Student: An arginine stands on the target's last helix, close to a greasy patch at the chain's end. The target is a cyclic nucleotide-binding domain-containing protein from Desulfuromonadales, and the binder is a 69-residue minibinder.

Target: MNRLPADVCARMKNDLRFFRFLSEADTAILAPYFLCRQTSAGDVLWTEGDPATVAAFVMSGKIEEKKNTEFEGRQVVVGVYTQGSVIGEFSLIDGLPRAVTAVCLEDAQLLLLPKEKLDQLLVDHPEIGIKLLKGVLLTLSIRLRKSFDRLASIF

Starting binder: MTAKEKYQKGVIDIFAAGGNASEAYKKIMAENEFSPEYEDRLSKIYKVYKEMYDEGGFSIDVSVIKALA

Backbone model:
């Protein structure tokens, strides 16, 4: 369940925003650094405050991110992510505890990238690692621009 | 509860509802009488949040939610 079949890894190509800068040959080399995880609707991927050691690349499904507030234990929904999104990606760099709770709203297929595997990738295949990180940056840039533009209309 | 506290709870209720924001908004407006200013702000918050939620691929910092409330 946690390992990718070769045909699933072949679908890691540039169809998805976070893999846009990778060639077919790049994805074949990259695939062993990822773990596959299939989840069901309602599954909790991680809870706010948990140790964070992996980022999740959404291949299918819908993930909701929630954050605790000071308002009587209330949680607010701070993000929703579908195919082509990366979540928990800051843990790849900073290693800090999970800032939010991540819950599957639908059955999901995820590629997990452990921090150690990213570090190893950057040593073994730095050119491929750079392309992967550029793809992640692209997804974050688009997300930020959309959020900023939409929220600015309220103020 | 004060008018401001009811407004702040309304903002939190919308963001807490996620995919049920439309139902939350309708309930908030039905159960409370707000000033025109608070009604306008709640309406804008609800519409923007629903659009972002339905489209997906968004992220909101809690400090922004606090500022809106």
């Amino acid at each position: 369940m946690n390992r990718l079949p070769a045909d699933v890894c072949a679908r890691m190509k540039n169809d998805l925003r976070f893999f846009r800068f990778l060639s077919e040959a790049d994805t074949a080399i990259l695939a062993p650094y990822f773990l596959c995880r299939q989840t069901s609707a309602g599954d909790v991927l991680w809870t706010e405050g948990d140790p964070a050691t992996v980022a999740a690349f959404v291949m299918s499904g819908k993930i909701e991110e929630k954050k605790n507030t000071e308002f009587e234990g209330r949680q607010v929904v701070v993000g929703v992510y579908t195919q082509g999104s990366v979540i928990g990606e800051f843990s790849l760099i900073d290693g800090l505890p999970r800032a939010v709770t991540a819950v599957c709203l639908e059955d999901a297929q995820l590629l997990l990238l452990p921090k150690e595997k990213l570090d190893q990738l950057l040593v073994d295949h730095p050119e491929i690692g750079i392309k992967l990180l550029k793809g992640v940056l692209l997804t974050l840039s688009i997300r930020l621009r959309k959020s900023f533009d939409r929220l600015a209309s309220i103020f | 509860m004060t008018a401001k506290e009811k407004y702040q709870k309304g903002v939190i209720d919308i963001f807490a509802a996620g995919g049920n924001a439309s139902e939350a908004y309708k309930k908030i407006m039905a159960e409370n009488e707000f000033s025109p200013e608070y009604e306008d702000r709640l309406s804008k918050i609800y519409k923007v949040y629903k659009e972002m939620y339905d489209e997906g691929g968004f992220s909101i910092d809690v400090s922004v939610i606090k500022a809106l409330a």

How do they meet?

Tutor: The binder covers that helix, including the arginine, R150, and pairs its backbone with the target strand running through V77, V78 and V80. Every structure and outcome here is computed, and no binder has been made or measured. Each variant is compared with the current lead, initially the starting design.

Student: What happens with G to F at position 18 and S to L at position 59, both in binder loops?

Tutor: The variant is predicted to bind far worse. F18 gains packing around target E64 and V77, but L59 loses the serine's contact with R143 and backbone hydrogen bond to S147. Either mutation could be responsible.

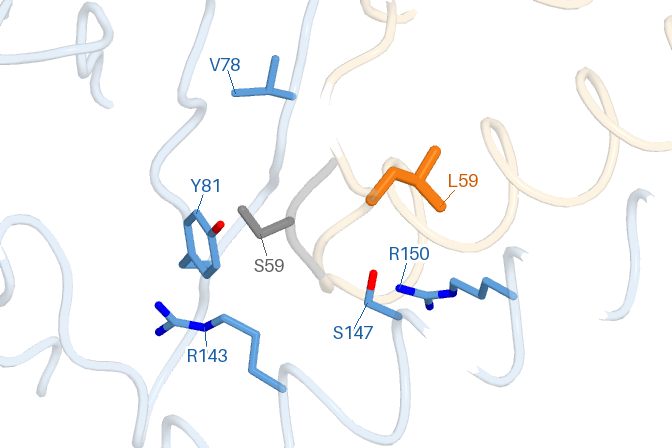
S to L at position 59 near target R143 and S147, with the old side chain gray, the new one orange and target residues blue. Only one of the repeated predictions is pictured each time, with dashes for its possible hydrogen bonds; the text goes by what most predictions agree on, which may be fewer bonds.

Student: And I to Q at position 45, in the binder's third helix?

Tutor: That is a large predicted loss. Isoleucine rests against target I154, whereas glutamine makes no lasting contact. A polar amide is probably a poor cover for this greasy spot.

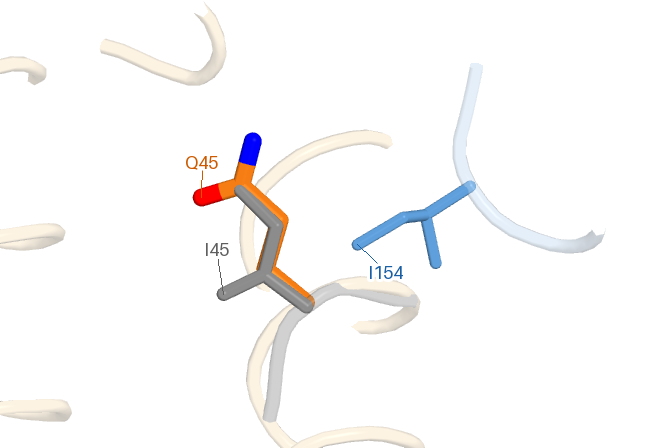
I to Q at position 45, with target I154.

Student: How about L to A at position 68, in the fourth helix?

Tutor: It ranks far worse. Leucine touches target I154 and F155, while alanine reaches only F155. A methyl group seems too small to fill the space.

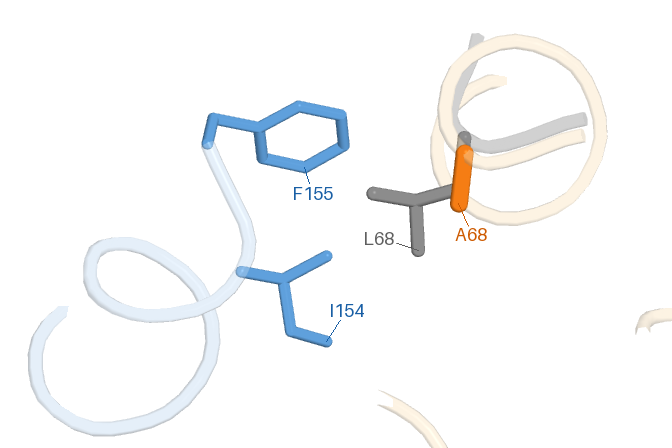
L to A at position 68, with target I154 and F155.

Student: Suppose we combine F to V at position 15, in the first helix, with F to N at position 58, in a loop.

Tutor: The pair is predicted to bind worse. V15 keeps the packing on target V76 and backbone bond to V77. N58 trades aromatic packing along V78 to V80 for contacts with R143 and R150, still bonding to Y81. That trade may be the cost, though neither mutation is isolated.

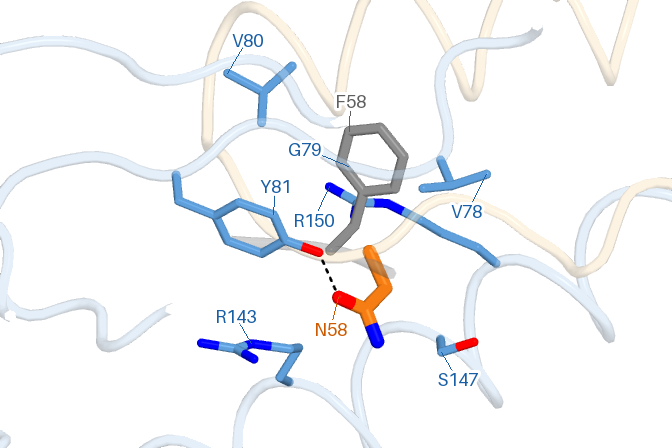
F to N at position 58, with target V78 to Y81, R143 and R150.

Student: What about A to V at position 16, in the first helix?

Tutor: It is predicted to be tolerated, with no real change. Valine settles against target R74 and V76, which alanine only grazes, but binder I12 loses R74. The two effects may cancel.

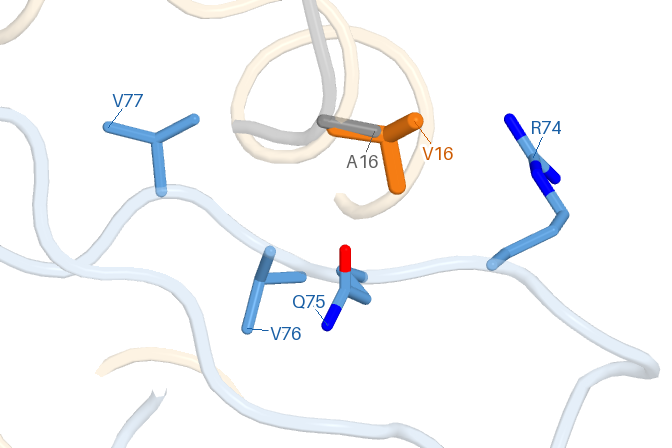
A to V at position 16, with target R74 to V77.

Student: How does E to I at position 55, in the loop after the third helix, fare?

Tutor: It is predicted to be damaging. Glutamate forms salt bridges with target K146 and R150, while isoleucine merely brushes R150. These positive side chains appear to favor an acidic partner.

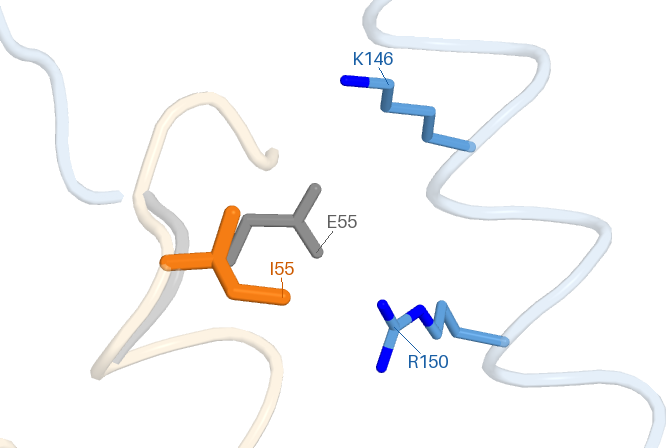
E to I at position 55, with target K146 and R150.

Student: And G to Q at position 19, in a loop, with K to H at position 66, in the fourth helix?

Tutor: Together they rank worse. Both positions hardly touch the target, before or after, so their own contacts offer no explanation. Elsewhere, binder Y49 loses its hydrogen bond to the backbone of target V77.

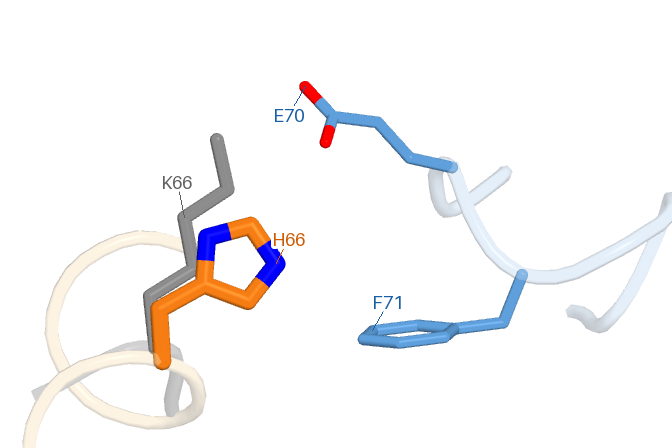
K to H at position 66, with target E70 and F71.

Student: What does G to P at position 56, in the loop after the third helix, do?

Tutor: It gives a predicted gain and becomes the current lead. Glycine scarcely reaches target V80, whereas proline lies against V80 and T82, and its backbone hydrogen-bonds to K146. Filling that space with a small nonpolar side chain probably helps.

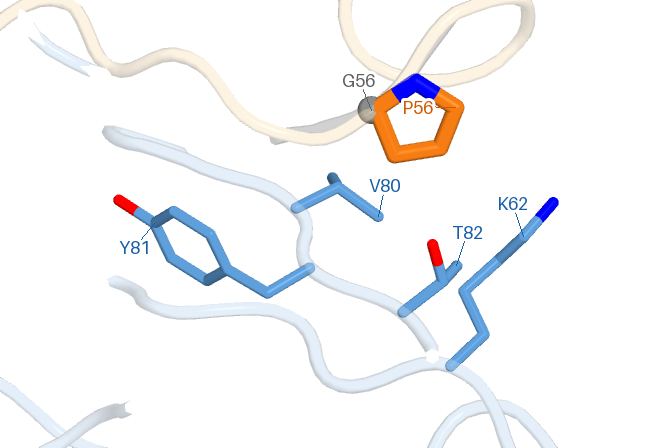
G to P at position 56, with target V80, Y81 and T82.

Student: With that proline in place, what about L to W at position 68?

Tutor: The variant is predicted to bind worse. Tryptophan keeps target I154 and F155 and adds L151, so lost contact is not the explanation. Its bulky, rigid rings may fit the patch less comfortably.

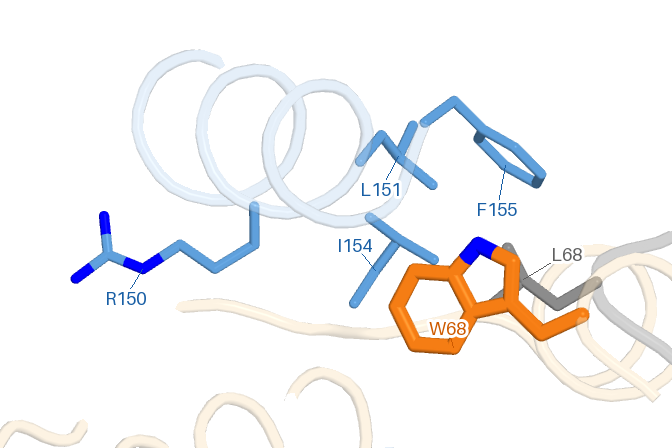
L to W at position 68, with target L151, I154 and F155.

Student: How about E to D at position 55 with V to S at position 62, in the fourth helix?

Tutor: The ranking is essentially unchanged, and the current lead stays. D55 keeps the salt bridge to target R150 and also engages K146, while S62 largely lets go of target K67. A shorter acid seems acceptable, although a gain and a loss could be offsetting each other.

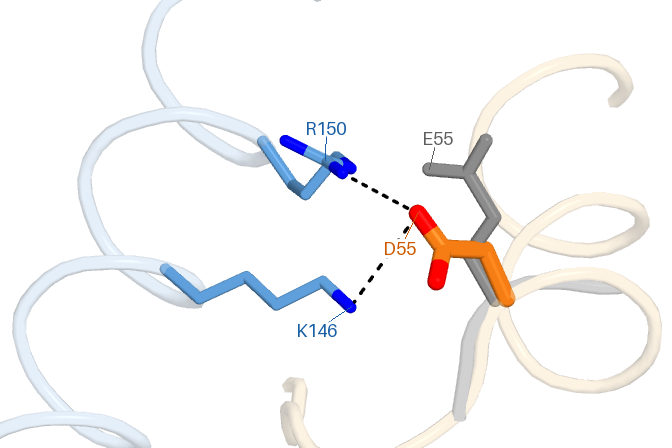
E to D at position 55, with target K146 and R150.

Student: And Y to R at position 53, in the third helix, with I to V at loop position 60?

Tutor: The predicted loss is large. Tyrosine hydrogen-bonds to target E64 and lies against V77, V80 and L105. Arginine forms a salt bridge with E64 but gives up that packing. Since V60 keeps the backbone bond to target V78, the missing ring is the likelier cause, though this pair cannot prove it.

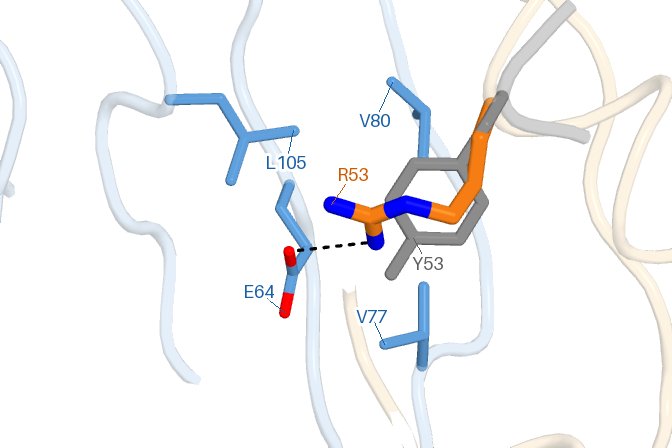
Y to R at position 53, with target E64, V77, V80 and L105.

Student: What of Y to F at position 49, in the third helix, with G to N at loop position 57?

Tutor: This variant is predicted to bind better, and both mutations join the current lead. F49 sits against target V77, as the tyrosine does. N57 keeps the backbone pairing with V80 and adds hydrogen bonds to T82 and S85. An amide suits those hydroxyl-bearing residues, but the credit belongs to the pair.

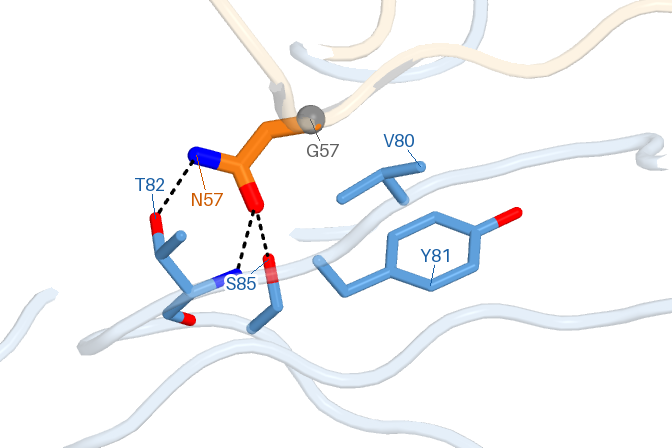
G to N at position 57, with target V80, T82 and S85.

Student: Next, what about V to Q at position 48, in the third helix, with F to L at position 58?

Tutor: It ranks far worse. Q48 retains the packing on target R150 and I154 and adds hydrogen bonds to R150 and S153. In the current lead, F58 lies across target K146, S147 and R150, but leucine keeps only K146. Binder E51 also loses its salt bridge to R150. The new bonds apparently cannot compensate, whichever mutation is at fault.

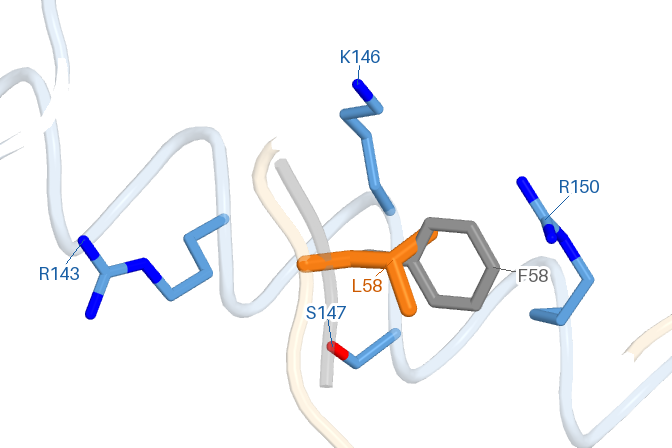
F to L at position 58, with target K146, S147 and R150.

Student: And P to V at position 56?

Tutor: The prediction is about level, so proline stays. Valine makes the same contacts with target V80, T82 and K146. This suggests that compact nonpolar bulk matters more here than proline's ring.

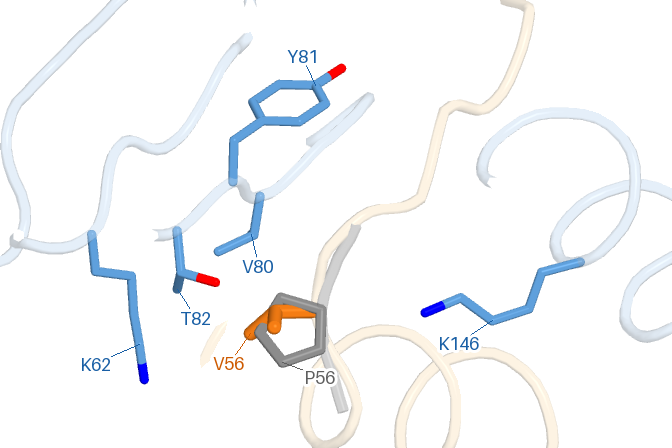
P to V at position 56, with target V80, T82 and K146.

Student: How does F to L at position 49 do alongside L to Q at position 68?

Tutor: The combination is predicted to be damaging. L49 no longer holds contact with target V77, and Q68 keeps F155 but loses I154. Both mutations thin the hydrophobic cover, so either may contribute.

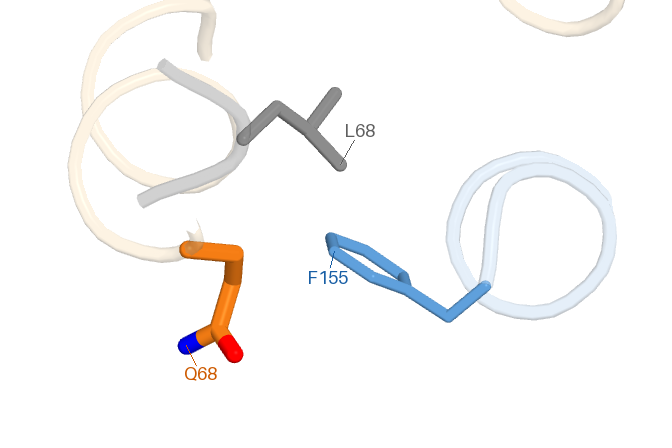
L to Q at position 68 beside target F155, with the old binder overlaid on the new pose.

Student: What about V to I at position 64 and L to F at position 68, both in the fourth helix?

Tutor: That variant ranks worse. Binder I64 still meets target L151, while F68 touches F155 without I154. Binder E55 also loses its salt bridge to R150. Added bulk may shift the binder, but the two effects cannot be separated.

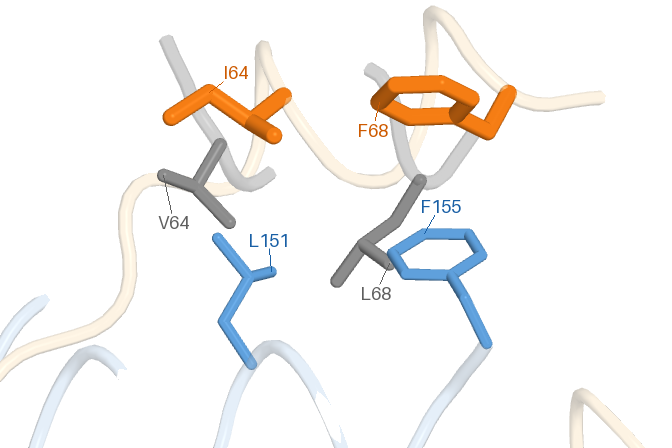
L to F at position 68 and V to I at position 64 near target L151 and F155, with the old binder overlaid on the new pose.

Student: And L to I at position 68?

Tutor: It is predicted to be tolerated, ranking about the same, and leucine stays. Isoleucine touches target F155 but not I154, so losing I154 cannot by itself explain the other results here. A medium-sized aliphatic side chain seems to be what counts.

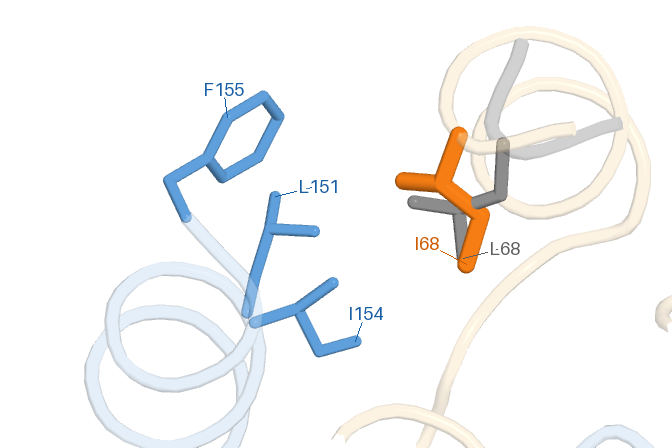
L to I at position 68, with target L151, I154 and F155.

Student: What if A to V at position 16 comes with N to Y at position 57?

Tutor: The variant is predicted to bind far worse. V16 again meets target R74 and V76. Y57 loses the bonds to target V80, T82 and S85 and only skims R143 and K146. Since V16 alone is neutral in the starting design, tyrosine is the likelier cause, perhaps being too large for this spot.

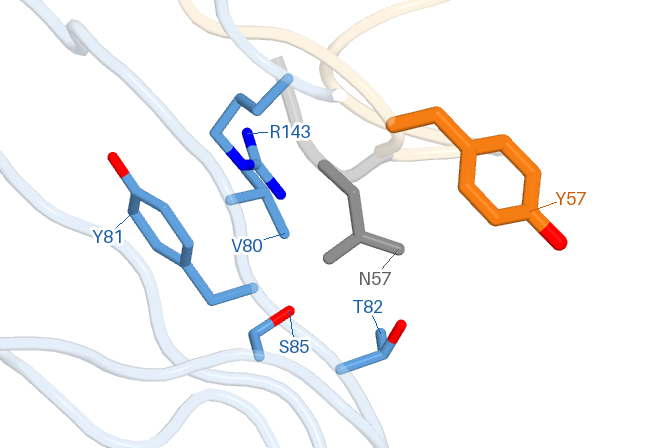
N to Y at position 57, with target V80, T82, S85 and R143.

Student: What does F to M at position 58 give?

Tutor: A predicted loss. Methionine keeps target S147 and R150 and gains a backbone bond to V80, but gives up the packing on K146. A flat ring probably suits the long lysine and arginine side chains better than a flexible chain does.

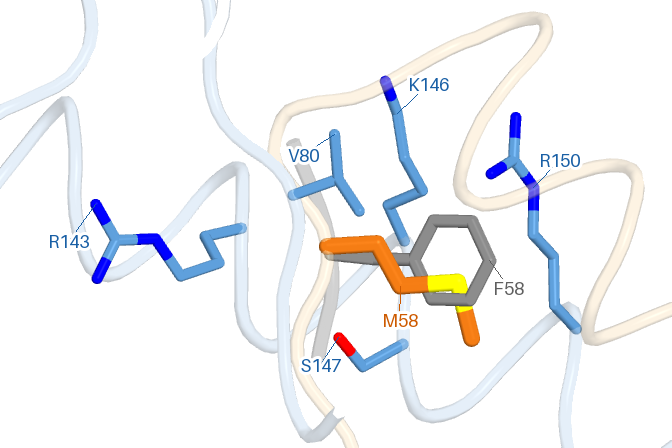
F to M at position 58, with target V80, K146, S147 and R150.

Student: Which design comes out best overall?

Tutor: The one carrying Y to F at position 49, G to P at position 56 and G to N at position 57. It ranks far better than the start, and its interface is predicted with confidence.

Final binder: MTAKEKYQKGVIDIFAAGGNASEAYKKIMAENEFSPEYEDRLSKIYKVFKEMYDEPNFSIDVSVIKALA

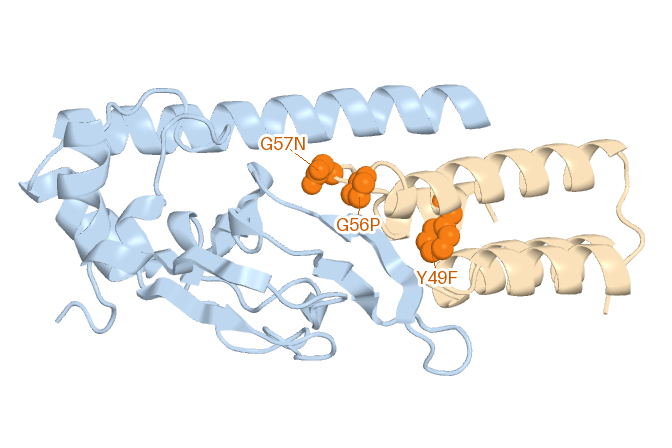
The final complex, with the target pale blue, the binder pale orange and side chains that differ from the start as orange spheres.

Student: So what does this target want from a binder?

Tutor: The predictions favor hydrophobic cover at the end of the target's last helix: isoleucine at binder position 45 against I154, and leucine or isoleucine at 68 against F155. Beside target K146 and R150, they favor an acid at 55 and phenylalanine at 58.

Along the target strand, the best design pairs its backbone through binder positions 15, 57 and 60. The predictions favor proline or valine at 56 against V80 and T82. With less certainty, because the evidence comes from paired mutations, they favor aromatic rings at 49 and 53 over V77, and asparagine at 57 for T82 and S85.

They disfavor a polar residue at 45, a tiny or aromatic one at 68, a hydrophobic replacement for the acid at 55, and probably a bulky ring at 57. Extra hydrogen bonds or salt bridges bring no predicted benefit in variants that give up the ring at 53 or 58.